Designing a minibinder against MobC, step by step

The target is the bacterial mobilisation protein MobC from Oscillospiraceae.

Target sequence: MHQLHVMLSEKDYAHLKEQQRRSGLSASALIRSLLADLEIKERPTEMVMQVCRELNAIGNNLNQLAWAANQGAPISVEQLAAIKQTLEQLWHWAKFDSELAEVPRK

Starting binder sequence: MSEVERSLEEIAEAENRLGEVVEESGIVPPEALREFAKFVDAFIVVITNPSPEAREEFEREKKRFNEAIAALAR

This is the structural model for those sequences.
């Protein structure tokens, strides 16, 4: 037997209590019933691969800029801005990782 | 040049924020994120303080980053 401590918003807590009232189940029994029927999808492999592709794209940009700088070429501020934009897109992705591409569909 | 320096600071800040969020979310293993951060840092040094040593470190971190990413694809 294991204990679990969770934090719920007021809205979610009220919903839990209503579901307990309607079902006659304790919070533990309700959770066990949901787990018995629940098949949680793994974080999609495509999400991981998409992040890897974006990191690879940044890496290629860094390599190109470093090579150009070594050849005496001026540093492209535009390419630096593109790298920054990609990092920010990844940040938004990671911040809302299950929500950005997959969660709202289900 | 000051535009370049500002851009590099913005990249470093964006990378740091990404690292914090990724560690919380777990979407990327910590090893790959650490190698990416080192690669970004080595890049910044190559741009701001070029030297043969900086270039060697950049190539070393590039290789480590590429290996970390390849491991994720398996």
């Amino acid at each position: 037997m294991h204990q679990l401590h969770v934090m719920l918003s007021e809205k979610d807590y009220a919903h839990l209590k209503e579901q307990q009232r309607r079902s006659g189940l304790s919070a533990s029994a309700l959770i066990r019933s949901l787990l018995a029927d629940l098949e949680i999808k793994e974080r999609p492999t495509e999400m991981v691969m998409q992040v890897c592709r974006e990191l690879n794209a940044i890496g290629n940009n860094l390599n190109q800029l470093a090579w150009a700088a070594n050849q005496g070429a001026p540093i492209s501020v535009e390419q630096l801005a593109a790298i920054k934009q990609t990092l920010e897109q990844l940040w938004h992705w990671a911040k809302f990782d299950s929500e950005l591409a997959e969660v709202p569909r289900k | 040049m000051s535009e370049v320096e500002r851009s590099l600071e913005e990249i470093a800040e964006a990378e740091n924020r990404l690292g914090e969020v990724v560690e919380e979310s777990g979407i990327v293993p910590p090893e790959a994120l650490r190698e990416f951060a080192k690669f970004v840092d080595a890049f910044i040094v190559v741009i701001t303080n070029p030297s043969p040593e900086a270039r060697e470190e950049f190539e070393r971190e590039k290789k480590r980053f590429n290996e970390a990413i390849a491991a994720l694809a398996r």

Every structure and every verdict on binding here comes from computation, not from experiment.

Problem. The first step changes the binder's leucine 8 to alanine and glycine 26 to tryptophan. Leu8, in the first helix, rests on the target's Leu80, while Gly26, in a loop, grazes its Arg43. Does this cost any predicted binding?

Solution. Yes, a great deal, and no reliable bound arrangement emerges. Alanine may leave a hydrophobic gap, or tryptophan may strain a loop that needs glycine's flexibility. The starting design remains the incumbent, the best so far.

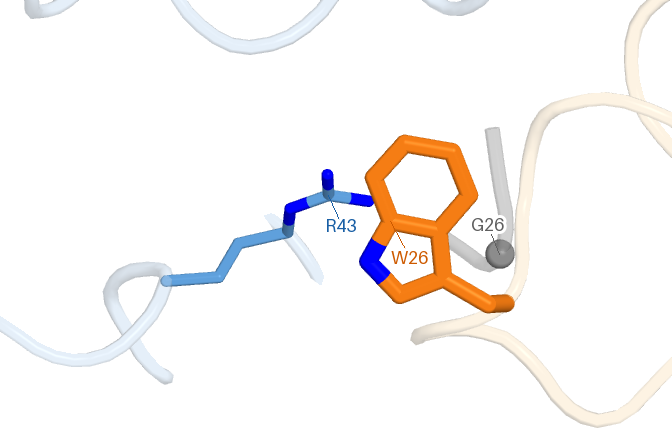
Glycine 26 to tryptophan near the target's Arg43, overlaid on the earlier pose, with old side chains gray, new ones orange and target residues blue. Throughout, dashed lines are the polar contacts of just the one model drawn; the discussion ignores those that don't recur across predictions.

Problem. In the binder's third helix, Arg55 lies against the target's Asn70. Does predicted binding go down on changing arginine 55 to lysine?

Solution. No, it goes up, and this becomes the incumbent. Lys55 only brushes Asn70, but the binder shifts, bringing its Ile27 to the target's Met47 and its Phe43 to Ala66. The slimmer side chain may allow better seating.

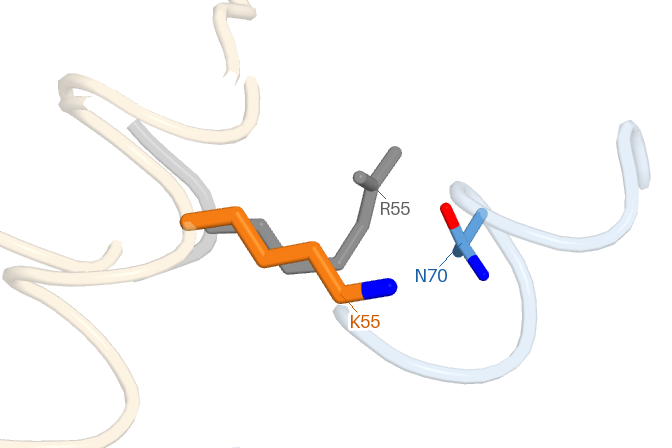
Arginine 55 to lysine beside the target's Asn70.

Problem. Next come glycine 19 to valine, in the first helix with no lasting target contact, and phenylalanine 43 to threonine, in the second. Phe43 touches the target's Leu62, Leu65, Ala66 and Leu80. Is this a predicted upgrade or downgrade?

Solution. A downgrade, so neither edit stays. Thr43 reaches only Leu62, Val19 finds no partner, and the binder shifts. Lost hydrophobic contact or crowding by valine within the binder could be responsible.

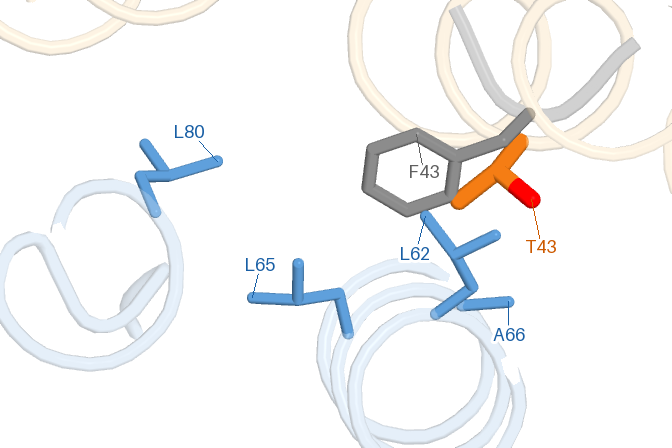
Phenylalanine 43 to threonine among the target's Leu62, Leu65, Ala66 and Leu80.

Problem. This step makes asparagine 16 to aspartate and alanine 73 to methionine. Asn16 has no steady partner, and Ala73, ending the third helix, grazes the target's Met49. Is the prediction gain, loss or neutral?

Solution. Gain, and both edits enter the incumbent. Met73 lies against the target's Met49 and Cys52, while Asp16 stays clear. A long, flexible hydrophobic chain plausibly suits this patch, though the pair shares the credit.

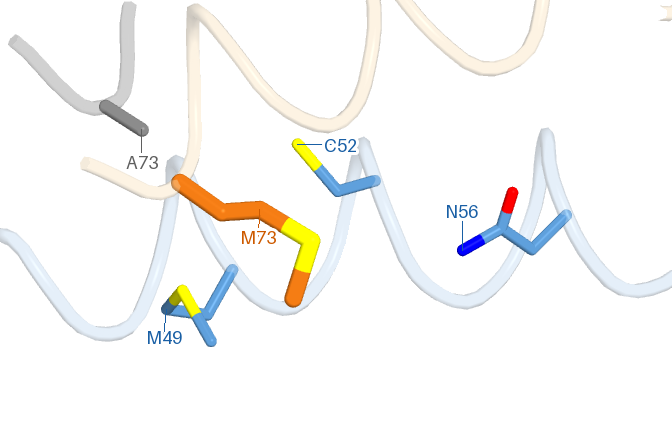
Alanine 73 to methionine near the target's Met49, Cys52 and Asn56, with the old binder overlaid on the new pose.

Problem. As the incumbent now sits, its Ser7 hydrogen-bonds to the target's Asn61 and Gln64 and touches Leu65. Its Phe58, in the third helix, meets Asn63 and Ala66. Do serine 7 to leucine and phenylalanine 58 to tyrosine cost predicted binding?

Solution. Yes, and both are dropped. The binder shifts, Leu7 meets the target's Val77, Leu80 and Ala81, and Tyr58 hydrogen-bonds to Asn63. These contacts look reasonable and do not explain the loss.

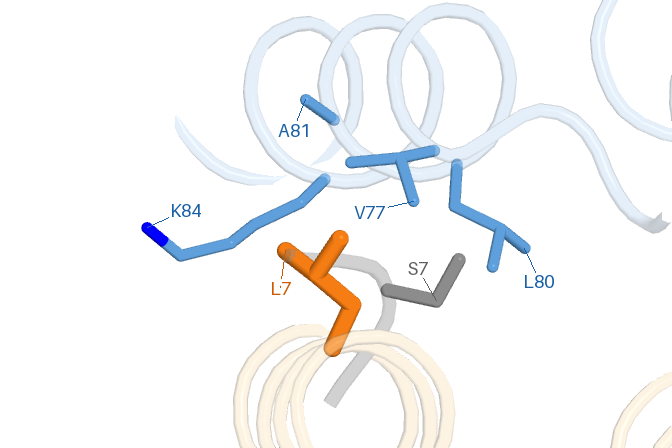
Serine 7 to leucine near the target's Val77, Leu80, Ala81 and Lys84, with the old binder overlaid on the new pose.

Problem. The binder's Arg17 forms a salt bridge with the target's Glu54, and its Lys62 hydrogen-bonds to Asn63. Does predicted binding fall with arginine 17 to asparagine and lysine 62 to serine?

Solution. No, it stays about level, and the incumbent stands. Asn17 hydrogen-bonds to Glu54 and Ser62 to Asn63, so shorter polar groups appear adequate here.

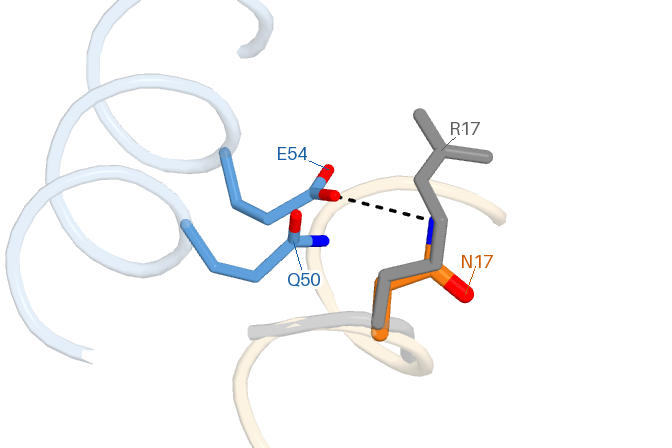
Arginine 17 to asparagine near the target's Gln50 and Glu54.

Problem. Now serine 7 to leucine joins glutamate 15 to lysine and arginine 74 to serine. Ser7 still bonds to the target's Asn61 and Gln64, Glu15 touches its Thr86, and the terminal Arg74 has no steady partner. Is the variant a predicted upgrade or downgrade?

Solution. An upgrade, and all three carry forward. The binder shifts, again placing Leu7 against the target's nonpolar Val77, Leu80 and Ala81. Lys15 skims its Leu87, and Ser74 its Pro44. Leu7 makes the same contacts as in step 5, so its companion edits probably matter.

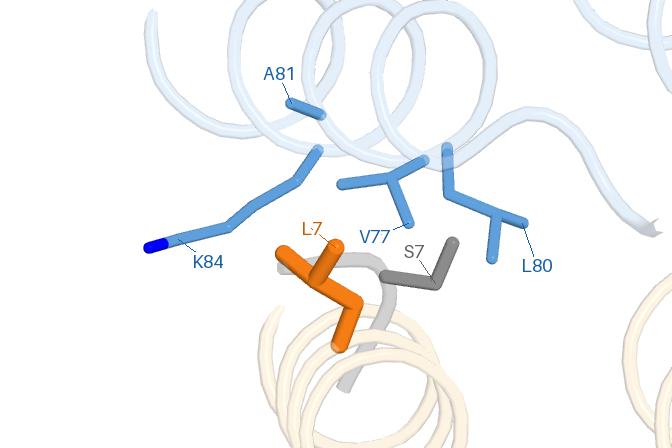
Serine 7 to leucine beside the target's Val77, Leu80, Ala81 and Lys84, with the old binder overlaid on the new pose.

Problem. Take valine 28 to leucine with phenylalanine 43 to threonine. Val28, in a loop, touches the target's Val51, and Phe43 covers its Leu62, Leu65, Ala66 and Leu80. Would you label the predicted change gain, loss or neutral?

Solution. Gain, giving a new incumbent. Leu28 keeps Val51, perhaps fitting it more snugly. Thr43 retains only Leu62, while the binder's Val46 takes up Ala66. The ring is evidently dispensable here, which casts suspicion on Val19 in step 3, although the background differs.

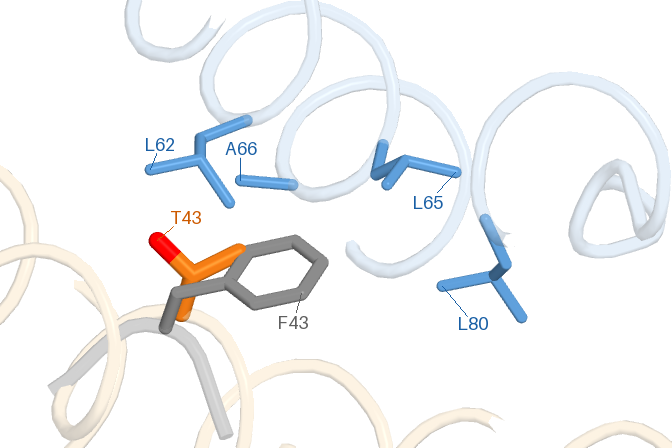
Phenylalanine 43 to threonine beside the target's Leu62, Leu65, Ala66 and Leu80.

Problem. In the third helix, Phe58 meets the target's Asn63 and Ala66, and Leu72 its Cys52. Do phenylalanine 58 to tyrosine and leucine 72 to valine cost anything in predicted binding?

Solution. No, it roughly holds, and the incumbent stays. Val72 still reaches Cys52, and Tyr58 keeps Ala66 while hydrogen-bonding to Asn63. That bond may merely replace bonds to water.

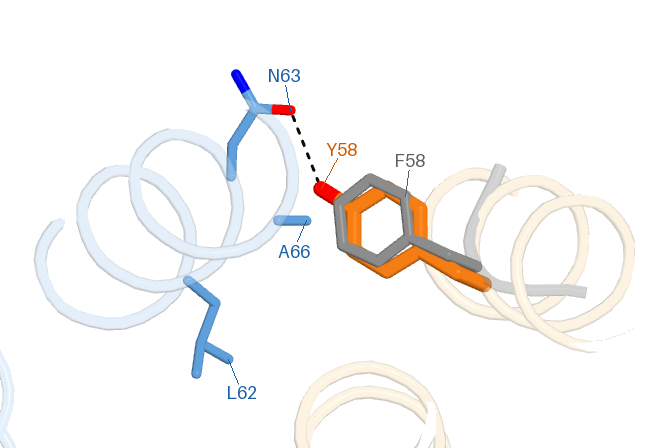
Phenylalanine 58 to tyrosine near the target's Leu62, Asn63 and Ala66.

Problem. Ile47, in the binder's second helix, touches the target's Ile75, and Phe65, in the third, covers its Leu55. Does predicted binding drop after isoleucine 47 to tryptophan and phenylalanine 65 to glutamine?

Solution. Yes, sharply, and both are discarded. Trp47 reaches the target's Leu62, Leu65, Leu80 and Ile83, but Gln65 hardly meets Leu55. Replacing a hydrophobic ring with an amide is a likely cause, and tryptophan may also crowd the interface.

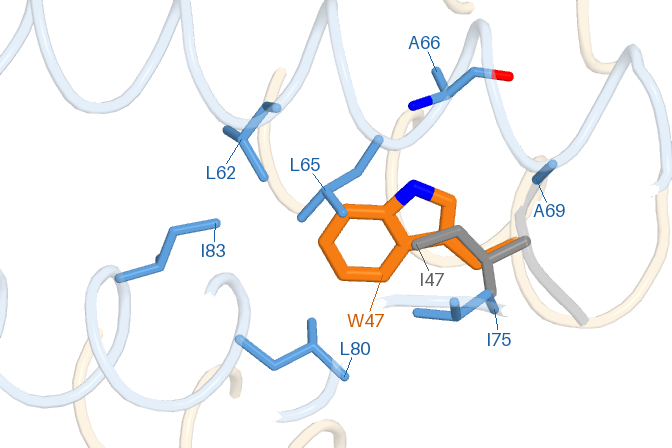
Isoleucine 47 to tryptophan among the target's Leu62, Leu65, Ala66, Ala69, Ile75, Leu80 and Ile83.

Problem. The binder's Thr43 rests on the target's Leu62, and its Leu72 on Cys52. Are threonine 43 to isoleucine and leucine 72 to tyrosine a predicted upgrade or downgrade?

Solution. A large downgrade, leaving the incumbent in place. Ile43 adds the target's Ala66, and Tyr72 its Pro44 and Val48, but the binder's Met73 leaves Met49 for Arg53 and Asn56. The bulky ring may push its neighbour off a hydrophobic partner.

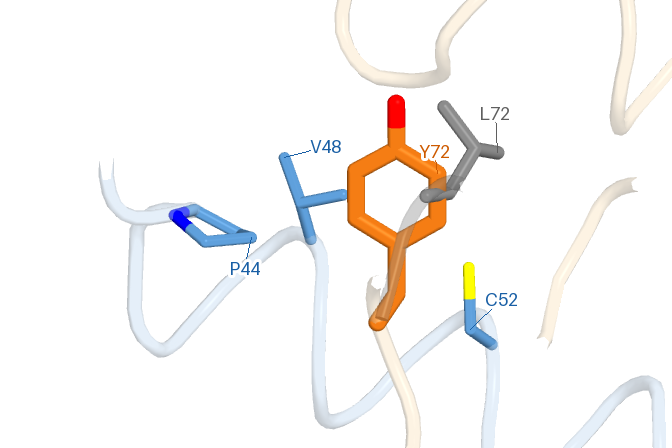
Leucine 72 to tyrosine near the target's Pro44, Val48 and Cys52.

Problem. This step combines lysine 55 to arginine, phenylalanine 65 to tyrosine and methionine 73 to glutamine. The old residues touch the target's Asn70, its Leu55, and its Met49 and Cys52, respectively. Is the prediction gain, loss or neutral?

Solution. Loss, and none is kept. Arg55 only grazes Asn70, Tyr65 stays on Leu55 and hydrogen-bonds to its backbone, and Gln73 loses Met49. Reversing step 2 and making position 73 polar could both contribute.

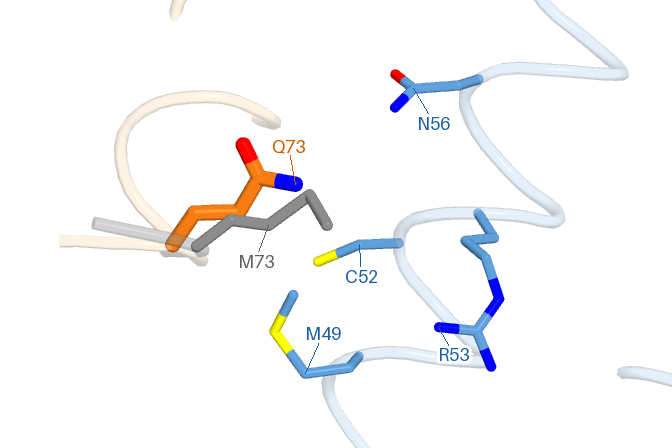
Methionine 73 to glutamine near the target's Met49, Cys52, Arg53 and Asn56.

Problem. Along the first helix, Ala14 touches the target's Leu87, and Val21 its Trp91, Ala94 and Lys95. Do alanine 14 to arginine and valine 21 to leucine cost predicted binding?

Solution. No, it holds about even, so the incumbent remains. Leu21 keeps the same partners. Arg14 lies along the target's Lys84 and Leu87 and forms a salt bridge with Glu88, which may be too exposed to add much.

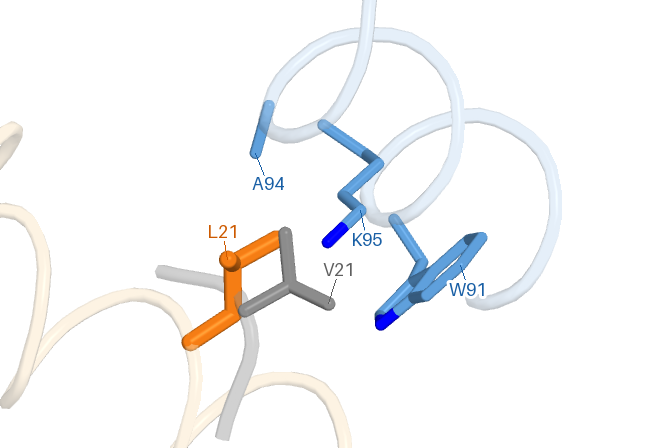
Valine 21 to leucine near the target's Trp91, Ala94 and Lys95.

Problem. Valine 21 to leucine returns, at the same site, with lysine 15 to histidine. Lys15 only skims the target's Leu87. Does predicted binding go down?

Solution. Yes, steeply, and the pair is dropped. Both positions keep their contacts, so these offer no explanation. Since Leu21 was tolerated in step 13, His15 is the likelier cause.

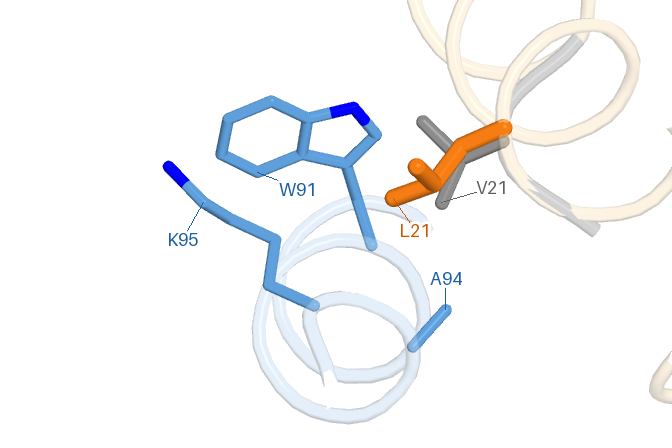
Valine 21 to leucine beside the target's Trp91, Ala94 and Lys95.

Problem. The binder's Glu10 forms a salt bridge with the target's Lys84, and its Val40, in the second helix, brushes Leu62. Are glutamate 10 to aspartate and valine 40 to lysine a predicted upgrade or downgrade?

Solution. A severe downgrade, with no dependable docking, so the incumbent stays. Lysine may bury a charge among hydrophobic residues, and aspartate may be too short for the bridge.

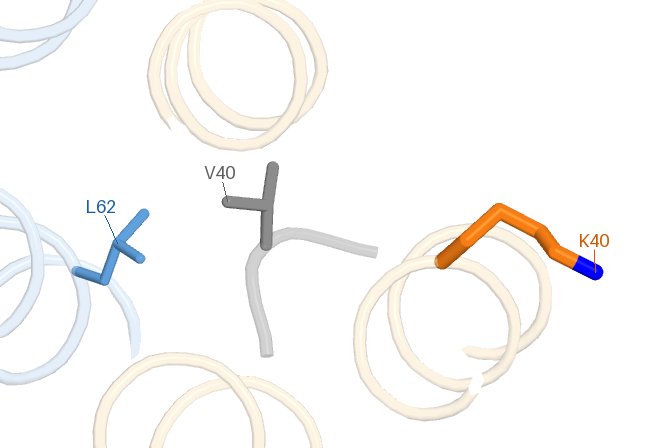
Valine 40 to lysine near the target's Leu62, overlaid on the earlier pose.

Problem. Ser25, closing the binder's first helix, has no lasting target contact. Is serine 25 to leucine a predicted gain, loss or neutral change?

Solution. Neutral, and it is not adopted. Leu25 reaches the target's Ala94 while the binder's Val21 loses Lys95, possibly an even trade.

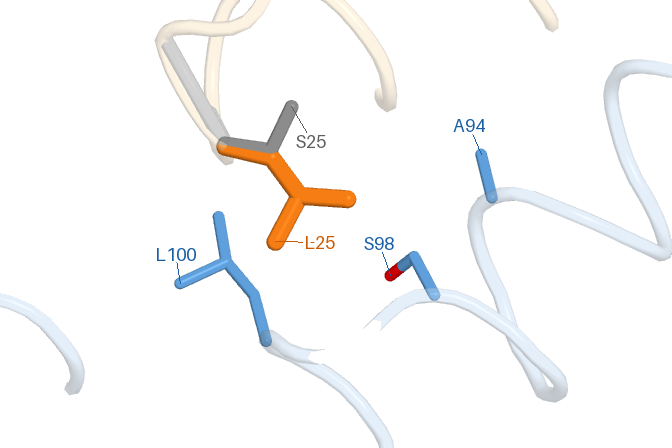
Serine 25 to leucine near the target's Ala94, Ser98 and Leu100, with the old binder overlaid on the new pose.

Problem. The binder's Leu8 sits against the target's Leu80, and its Lys15 grazes Leu87. Do leucine 8 to phenylalanine and lysine 15 to methionine cost predicted binding?

Solution. Yes, heavily, and neither stays. Phe8 keeps Leu80 and Met15 meets Leu87 more fully, so the contacts leave the loss unexplained. The ring may fit poorly or, as step 14 hints, the charge at position 15 may matter.

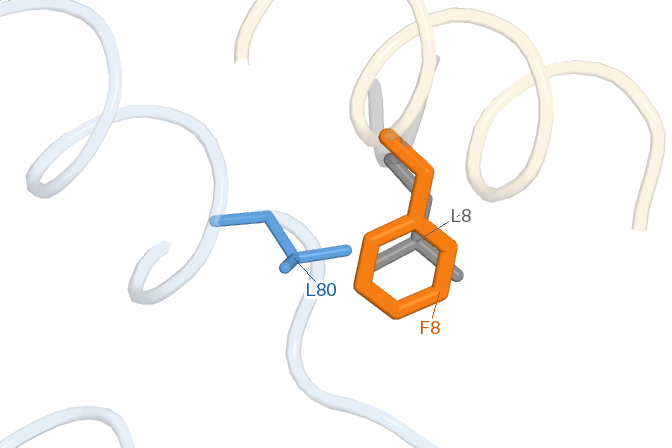
Leucine 8 to phenylalanine beside the target's Leu80.

The best design is the incumbent from step 8, predicted to bind far better than the start and with a confidently modelled interface. It carries Leu7, Lys15, Asp16, Leu28, Thr43, Lys55, Met73 and Ser74.

Final binder sequence: MSEVERLLEEIAEAKDRLGEVVEESGILPPEALREFAKFVDATIVVITNPSPEAKEEFEREKKRFNEAIAALMS

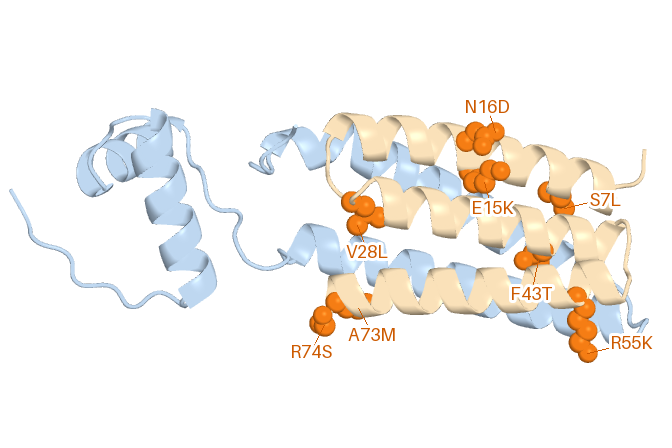
The final complex, with the target pale blue, the binder pale orange and side chains that differ from the start as orange spheres.

The predictions favor a largely hydrophobic face spread over three helices. In the first, aliphatic side chains at binder positions 4, 7, 8, 11, 14, 18 and 21 follow the target from Ile75 and Leu80 to Trp91 and Ala94, and the loop's Leu28 meets Val51. In the second, Phe36 and Phe39 cover the target's Leu55, Ile58 and Leu62, with small Thr43 sufficient beside them and Ile47 against Ile75. In the third, Phe65, Ile69, Leu72 and Met73 cover its Leu55, Cys52 and Met49.

Among polar residues, the predictions favor keeping the binder's Glu10 opposite the target's Lys84, a hydrogen-bonding group at 62 opposite Asn63, and lysine at 55 and probably 15. They caution against large rings at binder positions 8, 26, 47 and 72, alanine at 8, lysine at 40, and glutamine at 65 or 73, although each was tried only alongside other edits. Extra contacts alone do not reliably improve predicted binding.